# Problems at the interface: a minibinder against bacterial ribosomal protein uL5

The target is the large ribosomal subunit protein uL5 from Bacteria; the sequence shown may be one domain of it.

Target sequence: MTFKPLQQLYTEKAIPELKKALKRENVMSLPRIEKVVVNVGMGRVRKEKALIQQIEHDITNITGQKPAPTKSRQSIAGFGLRQGEVVGMRVTLRGKRMYDFLDRLIHIALPRTRDFRGIKPETLDQQGNLSIGIAEQIAFPEVTQEKSDKIFGFQVVITTSAKTKEEGMALFRALQFPIQTKTT

Starting binder: GKSADELLEELSELYEKLRPKMKRKKGESKLEFLMRILLKIAEEYPEIFSEDALKAYGMVLLEQASMMEIDQDEVEKNAPELVKKLKEVMKKR

In silico complex, binder last:
């Protein structure tokens, strides 16, 4: 492949750029990606056992980890939630699996997205975290049409150690994320 | 009116629209921030917020708290306060 793995890119290129941009000498004070959460909101798509099984299968293949359901532990008075009611399925990625997933997201899934014109800078929140919506799971190479007859979307939340939007932006640009310019 | 699924979809869309525009205050816990976002939606979009929507608010609360790694015991301890505040917003209209 002609691209450099993201973990290697951080060490070799992003750290020197961040030291200059943020005027910091201590590598431990530089922002870094801490985790990635992949979430499928069950409230929109729960209703069919087959869809839940498809989500579990496809997210496991995409991330290398089986997603876990988020359930209410007991009835929460006033909200009408019952004990054991599933409100979503999520998986948290760290370390090597996190970087491998991000490499595929940036270099394969996002470019496959119809009319992809870059990540909008306004999706970076005020704490320097980034949220990306994936409309169709089939954008990932691990998903085959033979076993994926139901299309679903999911959310990717990239949590960083940044404390401000400006620090987060510096991090993602140093990592060469395809973030749009502000000319539009 | 609207089905429970329709209310949840609308609330989820508003949450994702509003969340990136808000900043966690100095000294504010993750749970306090999450609850403030939900209350802001209830205040700004009263036509969506009703007694029938309370389940949708509870689902979004649990989903987002899980993604933010907030202790679920803490969420459930504070959930009655959120319900009370949401109902106070309903009375103002």
């Amino acid at each position: 492949m002609t691209f450099k793995p993201l973990q290697q890119l951080y060490t070799e290129k992003a750290i020197p750029e961040l030291k200059k941009a943020l005027k910091r000498e201590n590598v431990m004070s530089l922002p870094r990606i801490e985790k990635v959460v992949v979430n499928v909101g069950m409230g929109r798509v729960r209703k069919e056992k087959a869809l839940i099984q498809q989500i579990e299968h496809d997210i496991t293949n995409i991330t290398g980890q089986k997603p876990a359901p988020t359930k209410s532990r007991q009835s929460i008075a006033g909200f009408g939630l019952r004990q054991g009611e599933v409100v979503g399925m999520r998986v948290t990625l760290r370390g090597k699996r996190m970087y491998d997933f991000l490499d595929r997201l940036i270099h394969i899934a996002l470019p496959r997205t119809r009319d992809f014109r870059g990540i909008k800078p306004e999706t970076l929140d005020q704490q320097g975290n980034l949220s990306i919506g994936i409309a169709e799971q089939i954008a990932f190479p691990e998903v085959t049409q033979e076993k994926s007859d139901k299309i679903f979307g999911f959310q990717v939340v990239i949590t960083t150690s940044a404390k401000t939007k400006e620090e987060g932006m510096a991090l993602f640009r140093a990592l060469q994320f395809p973030i749009q310019t502000k000319t539009t | 009116g609207k089905s429970a699924d329709e209310l949840l979809e609308e609330l989820s869309e508003l949450y994702e629209k509003l969340r990136p525009k808000m900043k966690r205050k100095k000294g504010e816990s993750k749970l306090e921030f999450l609850m403030r976002i939900l209350l802001k939606i209830a205040e700004e979009y009263p036509e969506i917020f009703s007694e029938d929507a309370l389940k949708a608010y509870g689902m979004v609360l649990l989903e987002q708290a899980s993604m933010m790694e907030i202790d679920q015991d803490e969420v459930e301890k504070n959930a009655p306060e959120l319900v009370k505040k949401l109902k106070e917003v309903m009375k103002k209209r």

Every structure here, and every gain, loss or tie, is a computed estimate and not a laboratory measurement.

## Helix 2, the C-terminus and the target's strands

Problem 1. Two mutations are made together in the starting design: Lys30Tyr on helix 2, and Arg93Gln at the last residue of the chain. Each removes a positive charge. How does the pair fare?

Solution. The pair ranks better than the start. Neither position steadily touches the target, before or after, so the benefit isn't a direct contact. The whole pose shifts instead. The binder's Glu16 gives up a hydrogen bond to the target's Gln155 and forms a salt bridge with its Arg44, where Ser12 now also packs. Glu63 settles against Gly41, while Arg19 and Pro20 let go of Asp125. These contacts don't clearly explain the gain. Tyr30 and Gln93 enter the working design.

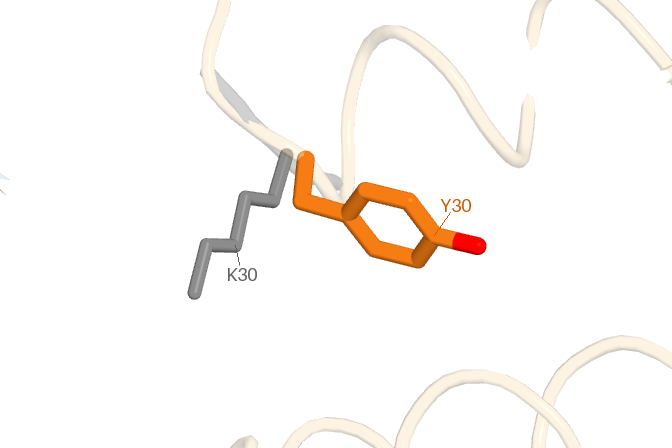
Close-up of Lys30Tyr, with the old binder laid onto the new pose, the old side chain gray and the new one orange; no target residue is close enough to be drawn in blue. These views use one predicted model apiece and draw its polar contacts as dashes; the text goes by what most predictions agree on, which may be fewer bonds.

Problem 2. Ser66 lies on helix 3. Ser66Trp exchanges one of the smallest side chains for the largest. What follows?

Solution. Predicted affinity decreases sharply. In the working design Ser66 sits close to the target's Asn39, Thr70 and Val87 without pressing on any of them. With Trp66 the model no longer settles on a trustworthy pose, so there are no new contacts to read. The likeliest reason is size: a serine fits where a bulky ring system may not. Ser66 stays.

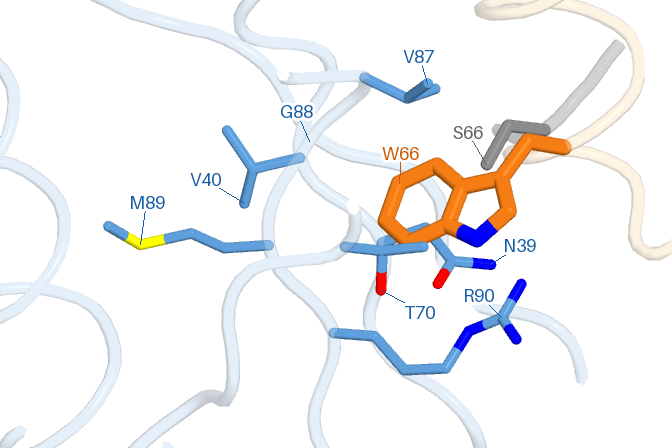
Close-up of Ser66Trp, with the target's Asn39, Val40, Thr70, Val87, Gly88, Met89 and Arg90.

Problem 3. Glu69 is in the loop between helices 3 and 4. Glu69Met, made alone, replaces a negative charge with a flexible hydrophobic chain. Is it expected to help or hurt?

Solution. It is expected to hurt, and badly. Glu69 packs on the target's Val37 and Val157, hydrogen-bonds to Asn39 and forms a salt bridge with Arg90. Methionine has no charge to offer Arg90, which may be part of the cost. The variant yields no dependable pose, however, so its contacts can't settle the matter. The working design keeps Glu69.

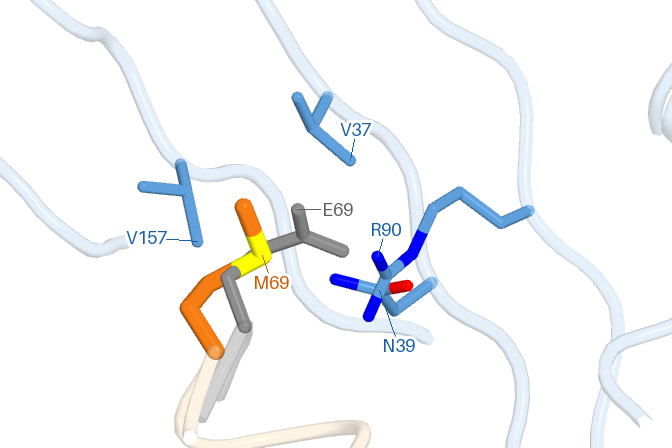
Close-up of Glu69Met made alone, with the target's Val37, Asn39, Arg90 and Val157.

Problem 4. Glu69Met returns with two companions: Glu63Ile on helix 3 and Glu76Val on helix 4. Three glutamates become three hydrophobic residues at once. Where does this trial rank?

Solution. It ranks better than the working design. Glu63 had packed on the target's Gly41 and used its side chain to hydrogen-bond to the backbone of Met42 and Gly43; Ile63 packs on Gly41 and Val87. Met69 keeps Val37 and Val157 and now packs on Arg90, in place of the salt bridge. Glu76 had touched only Gln74, with a hydrogen bond and packing, whereas Val76 packs on Gln74 and Ile76.

Elsewhere, Ser66 gains hydrogen bonds to Arg90 and Leu62 reaches Leu81, while Ser12 and Glu16 lose Arg44 and Met59 loses Arg46. Hydrophobic side chains plausibly suit the valines and isoleucine here. Met69 fares poorly alone and well in this company, but nothing shows which partner matters. Ile63, Met69 and Val76 all carry forward.

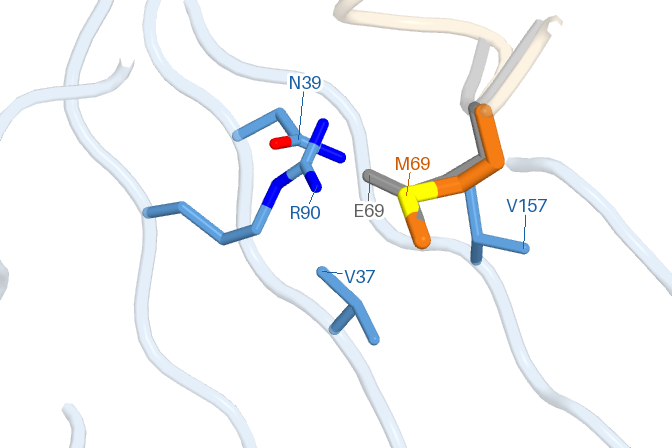
Close-up of Glu69Met made with its two companions, with the target's Val37, Asn39, Arg90 and Val157.

## Helix 4 over the target's Phe79

Problem 5. Ala79 is on helix 4. Ala79Val adds a little hydrophobic bulk. What does it do?

Solution. The variant ranks worse. Ala79 packs on the target's Phe79; Val79 does the same and also reaches Ile76. An added contact therefore comes with a lower ranking, perhaps because the extra bulk fits poorly. The alanine is retained.

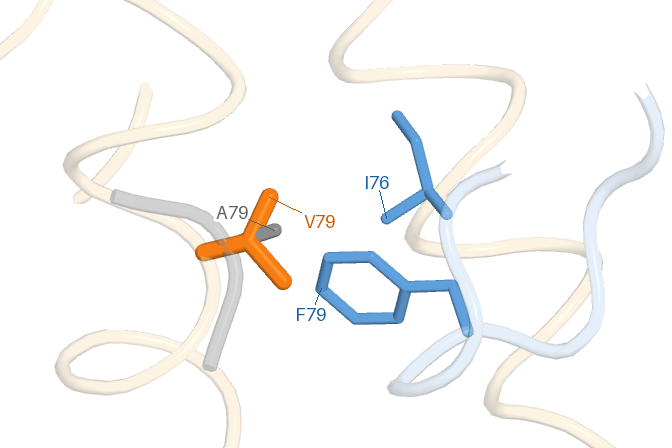
Close-up of Ala79Val, with the target's Ile76 and Phe79.

Problem 6. At the same position, Ala79Trp goes much further in size and brings an aromatic ring. Does predicted affinity rise or fall?

Solution. It falls steeply. Trp79 still packs on the target's Phe79, but neighbors on helix 3 lose their hold: Lys55 no longer packs on Leu81 or pairs with Glu85, and Leu61 leaves Phe79. The big side chain probably crowds a space that suits alanine. Ala79 remains in the working design.

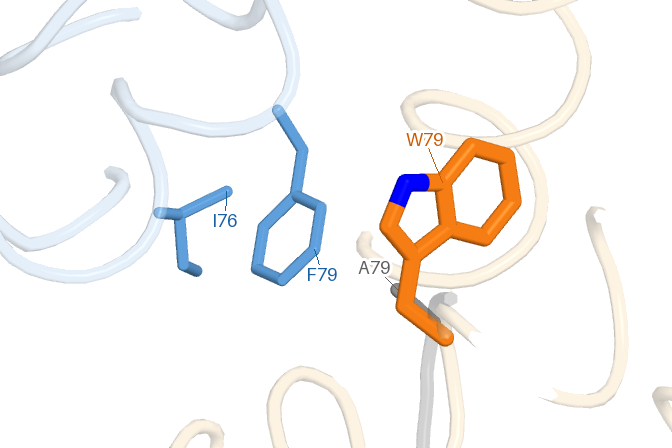
Close-up of Ala79Trp, with the target's Ile76 and Phe79.

Problem 7. Leu82 and Leu86 are further along helix 4. Leu82Asn makes one polar, and Leu86Arg makes the other positively charged. How does this pair rank?

Solution. Far worse. Both leucines pack on the target's Phe79, and the variant has no pose firm enough to show what replaces them. Polar and charged groups are poor partners for an aromatic ring that had been covered by leucines, a likely reason for the drop. The trial can't divide the blame between them. Both leucines stay.

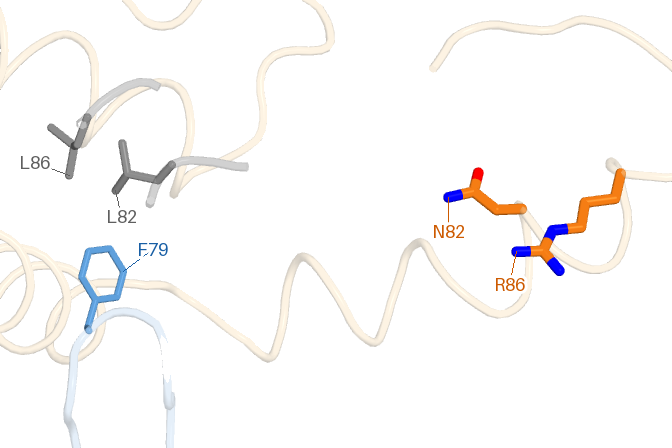
Close-up of Leu82Asn and Leu86Arg, with the variant laid onto the earlier design's pose and the target's Phe79 drawn.

Problem 8. The same two positions now receive hydrophobic residues, Leu82Met and Leu86Trp, along with Arg19Tyr on helix 1. Is this set expected to help?

Solution. No, it is expected to hurt severely. Arg19 has no steady contact in the working design, while Leu82 and Leu86 both cover the target's Phe79. Again the prediction offers no reliable pose. Being hydrophobic is evidently not enough to rescue this combination; the size and shape of the leucines may matter too, though Arg19Tyr could share the cost. The working design is unchanged.

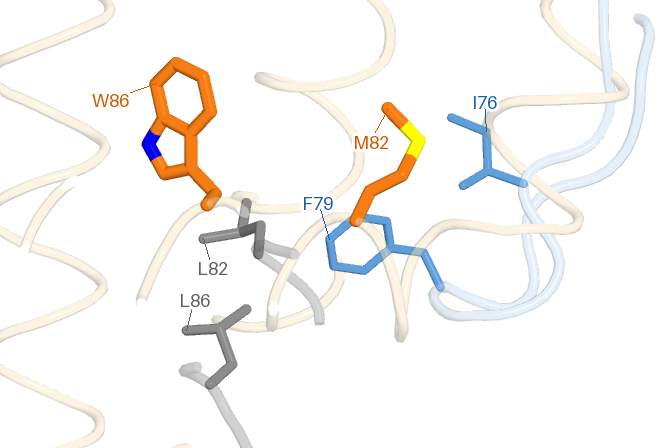
Close-up of Leu82Met and Leu86Trp, with the variant laid onto the earlier design's pose and the target's Ile76 and Phe79 drawn.

## Helix 3, the loop and helix 1

Problem 9. Leu62 is on helix 3. Leu62Ile keeps the same atoms and the same hydrophobic character but moves the branch point. Does so small a mutation matter?

Solution. It matters a great deal: the variant ranks far worse. Leu62 packs on the target's Ile76, Leu81 and Val87, and Ile62 keeps only Ile76 and Val87. The different branching probably fills the space less well. Leucine holds its place.

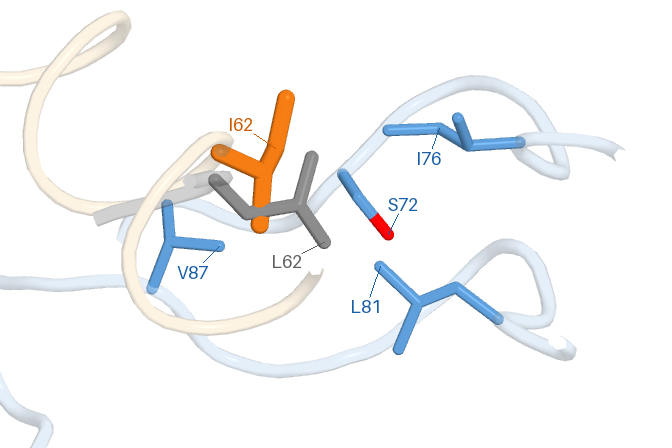
Close-up of Leu62Ile, with the target's Ser72, Ile76, Leu81 and Val87.

Problem 10. Three mutations come together: Met69Val in the loop, and Gln72Asp and Val76Leu on helix 4. What is their combined effect?

Solution. Predicted affinity drops by a large margin. Met69 packs on the target's Val37, Arg90 and Val157, but the shorter Val69 reaches only Val157. Gln72 packs on Ser72 and Arg73, and its side chain hydrogen-bonds to the backbone of Lys71 and Arg73. Asp72 has a salt bridge with Arg73 and nothing else. Leu76 touches the same Gln74 and Ile76 as before.

Around them, Ala79 gains Ile76, but three links are lost: Lys55 to Glu85, Met67 to Gln155, and the binder's Asp71 to Arg73. Shorter side chains at 69 and 72 may account for some of the loss, but the mutations aren't separated. None is kept.

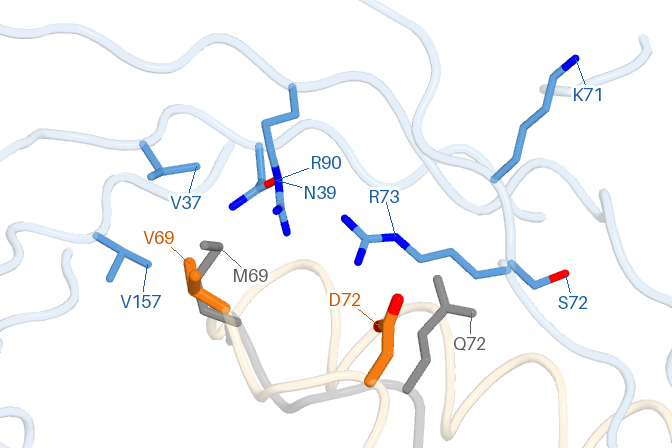
Close-up of Met69Val and Gln72Asp, with the target's Val37, Asn39, Lys71, Ser72, Arg73, Arg90 and Val157.

Problem 11. Leu8Tyr on helix 1, Met68Tyr on helix 3 and Leu86Gln on helix 4 are tried as a set. How does it compare with the working design?

Solution. It ranks far worse, and the pose moves. Leu8 packs on the target's Gly43, while Tyr8 lands on Gly41. Met68 packs on Gln155; Tyr68 merely comes near Lys35, Asn129, Val157 and Thr159. Gln86 has only a loose hold on Phe79, where Leu86 packed well.

Asp5 trades its salt bridge with Lys47 for packing on Gly43, Glu16 picks up Ser131 and Gln155, and both Met59 and Leu62 lose Leu81. Polar glutamine is probably a weak cover for Phe79, but the set can't assign the loss to one residue. The earlier residues all stay.

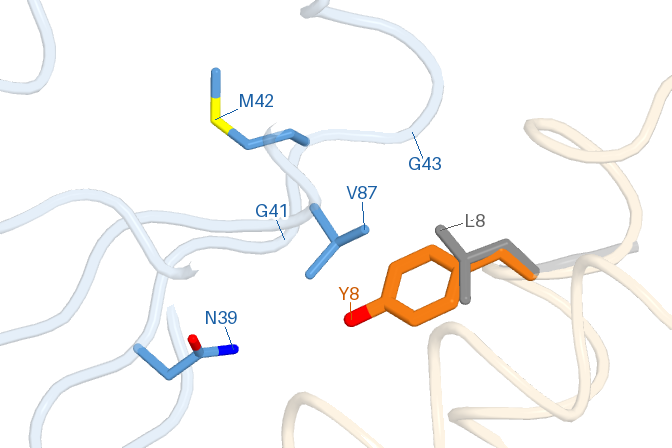
Close-up of Leu8Tyr, with the old binder laid onto the new pose and the target's Asn39, Gly41, Met42, Gly43 and Val87 drawn.

Problem 12. Lys55Gly on helix 3 and Met69Gly in the loop each strip away a whole side chain. What is the result?

Solution. A large loss in predicted affinity. Lys55 packs on the target's Leu81 and forms a salt bridge with Glu85; Gly55 only skirts Phe79 and Leu81. Met69's packing on Val37, Arg90 and Val157 disappears entirely. Glycine has no side chain with which to make such contacts, the simplest reading of the result, though the two losses can't be weighed separately. Neither glycine is adopted.

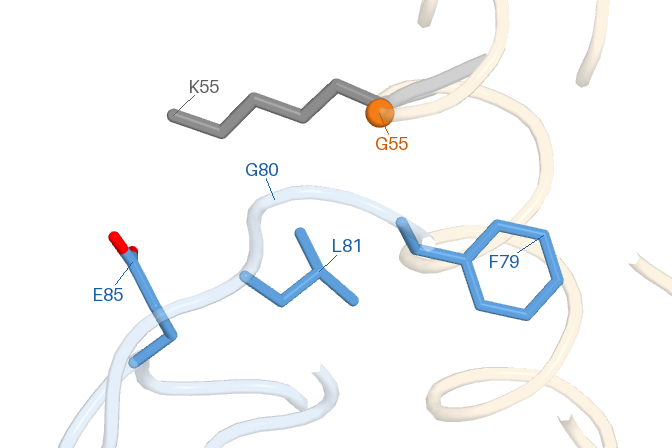
Close-up of Lys55Gly, with the target's Phe79, Gly80, Leu81 and Glu85.

Problem 13. Leu8Tyr is tried again, now with Leu54Glu on helix 3 and Val83Asn on helix 4. Does this set rank higher or lower?

Solution. Much lower. Tyr8 packs on the target's Gly43, just as Leu8 does. Leu54 packs on Phe79, but Glu54 makes only passing contact with it and with Gly78. Asn83 keeps Val83's packing on Gly78 and Phe79, and its side chain adds a hydrogen bond to the backbone of Gly78. Tyr57 moves onto Phe79 as Leu61 leaves it. A charged glutamate facing an aromatic ring is a plausible weak point, but it isn't tested alone. The working design stands.

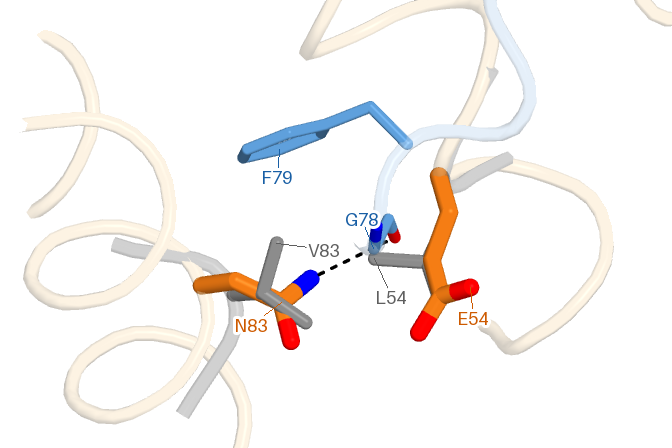
Close-up of Leu54Glu and Val83Asn, with the target's Gly78 and Phe79.

## Around the target's Arg73 and Val87

Problem 14. Met59Leu and Ile63Phe on helix 3 are joined by Gln72Tyr on helix 4. What does the set do?

Solution. It is expected to hurt binding badly. Before the change, Met59 packs on the target's Leu81 and Glu85, Ile63 on Gly41 and Val87, and Gln72 on Ser72 and Arg73, with side-chain hydrogen bonds to the backbone of Lys71 and Arg73. Afterward no pose can be trusted. The added aromatic bulk at 63 and 72 may be hard to fit, but the contacts can't confirm it. All three original residues remain.

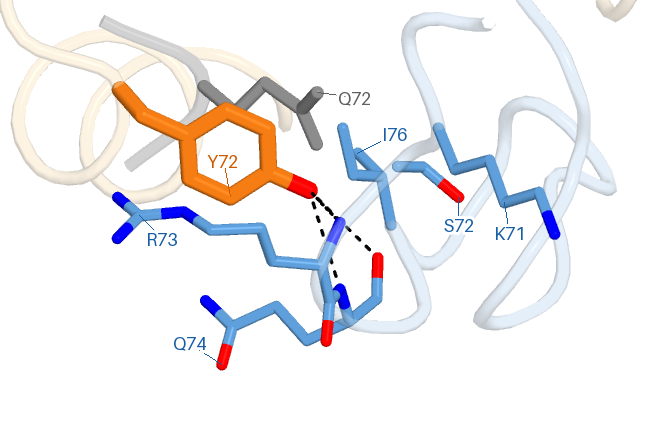
Close-up of Gln72Tyr, with the target's Lys71, Ser72, Arg73, Gln74 and Ile76.

Problem 15. Leu62Phe and Ile63Thr change neighbors on helix 3, one to an aromatic and the other to a smaller, polar residue. How do they fare together?

Solution. The pair ranks far worse, although little in the contacts foretells it. Phe62 packs on the target's Ile76, Leu81 and Val87, exactly as Leu62 does. Thr63 keeps Gly41 but replaces its packing on Val87 with a side-chain hydrogen bond to that residue's backbone. Ser12, Tyr57 and Ala79 gain packing on Arg44, Phe79 and Ile76 respectively, and only Met68's contact with Gln155 is lost. The contacts leave the size of the drop unexplained. Leu62 and Ile63 stay.

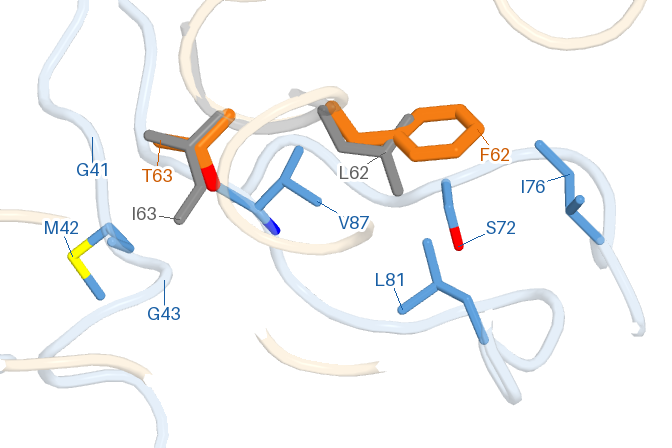
Close-up of Leu62Phe and Ile63Thr, with the target's Gly41, Met42, Gly43, Ser72, Ile76, Leu81 and Val87.

Problem 16. Gln72Glu, on helix 4, is made alone. It keeps the side chain's length and adds a negative charge. What happens?

Solution. Predicted affinity increases. Glu72 still packs on the target's Ser72 and Arg73, and its side chain hydrogen-bonds to the backbone of Arg73 and Gln74, where Gln72 had used Lys71 and Arg73. It also gains a salt bridge with Arg73. That pairing of opposite charges probably helps, even though Lys55 loses its salt bridge with Glu85. Asp72 had the same charge pairing in an earlier, weaker set, but without the packing or the backbone hydrogen bonds. Glu72 joins the working design.

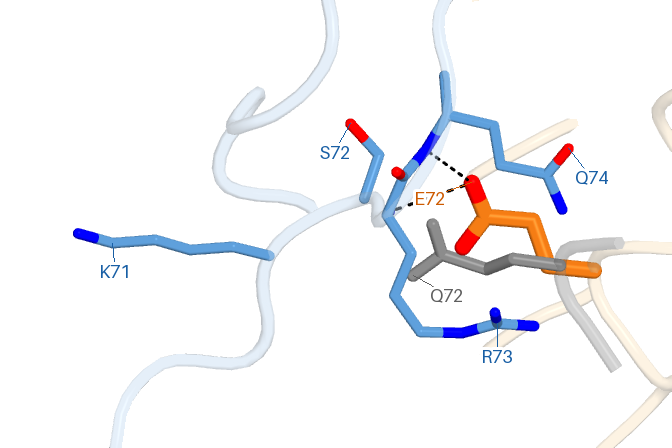
Close-up of Gln72Glu, with the target's Lys71, Ser72, Arg73 and Gln74.

Problem 17. Three helix 3 mutations are combined: Leu62Phe, Ser66Arg and Met68Ile. Is the set expected to help or hurt?

Solution. To hurt, by a wide margin. Leu62 packs on the target's Ile76, Leu81 and Val87; Ser66 hydrogen-bonds to Arg90 through both its backbone and its side chain; Met68 packs on Gln155. The variant's pose is too uncertain to show what survives. Arg66 would place a positive charge near the target's own Arg90, a likely source of repulsion, but its share of the loss is unknown. The working design is left as it was.

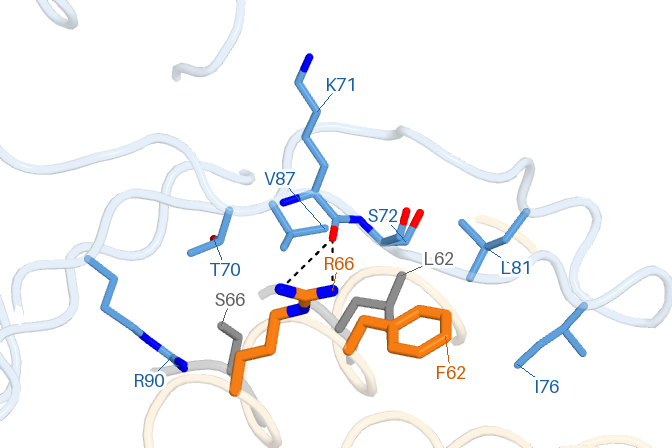
Close-up of Leu62Phe and Ser66Arg, with the target's Thr70, Lys71, Ser72, Ile76, Leu81, Val87 and Arg90.

The best design overall is therefore the one reached with Gln72Glu. It carries Lys30Tyr, Glu63Ile, Glu69Met, Gln72Glu, Glu76Val and Arg93Gln, and it ranks far better than the start.

Final binder: GKSADELLEELSELYEKLRPKMKRKKGESYLEFLMRILLKIAEEYPEIFSEDALKAYGMVLLIQASMMMIDEDEVVKNAPELVKKLKEVMKKQ

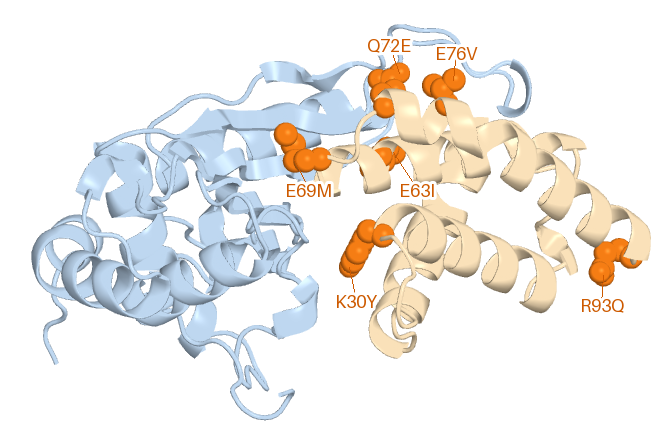
The whole final complex, with the target pale blue, the binder pale orange and the side chains that differ from the start shown as orange spheres.

## What this target wants from a binder

The predictions favor a hydrophobic cover over the target's Phe79, built from Leu54, Leu61, Leu82, Val83 and Leu86, with a small Ala79 among them. Ala79 has the clearest support, since valine and tryptophan each rank worse alone. Polar or charged replacements at 54, 82 and 86 appear only in losing sets, as does the swap to methionine and tryptophan at 82 and 86.

Beside it, Leu62 suits the pocket of Ile76, Leu81 and Val87. Isoleucine fails there alone, and phenylalanine fails in two sets. Along the strands, Ile63 and Met69 are favored as part of a group with Val76. Met69 did poorly without those partners, and shorter residues at 69 appear only in losing sets. Position 66, near Arg90, is best kept as serine: tryptophan fails alone, and arginine fails in company.

At Arg73, the predictions favor a negatively charged side chain long enough to pack and to reach the backbone as well. Glutamate at 72 does this, and improves on glutamine when tested alone.

The advice is less certain for Leu8, Lys55, Met59 and Met68, whose replacements were tried only in combination. Keeping them is the cautious choice. Contacts alone are also an imperfect guide, because some variants kept or gained them and still ranked worse.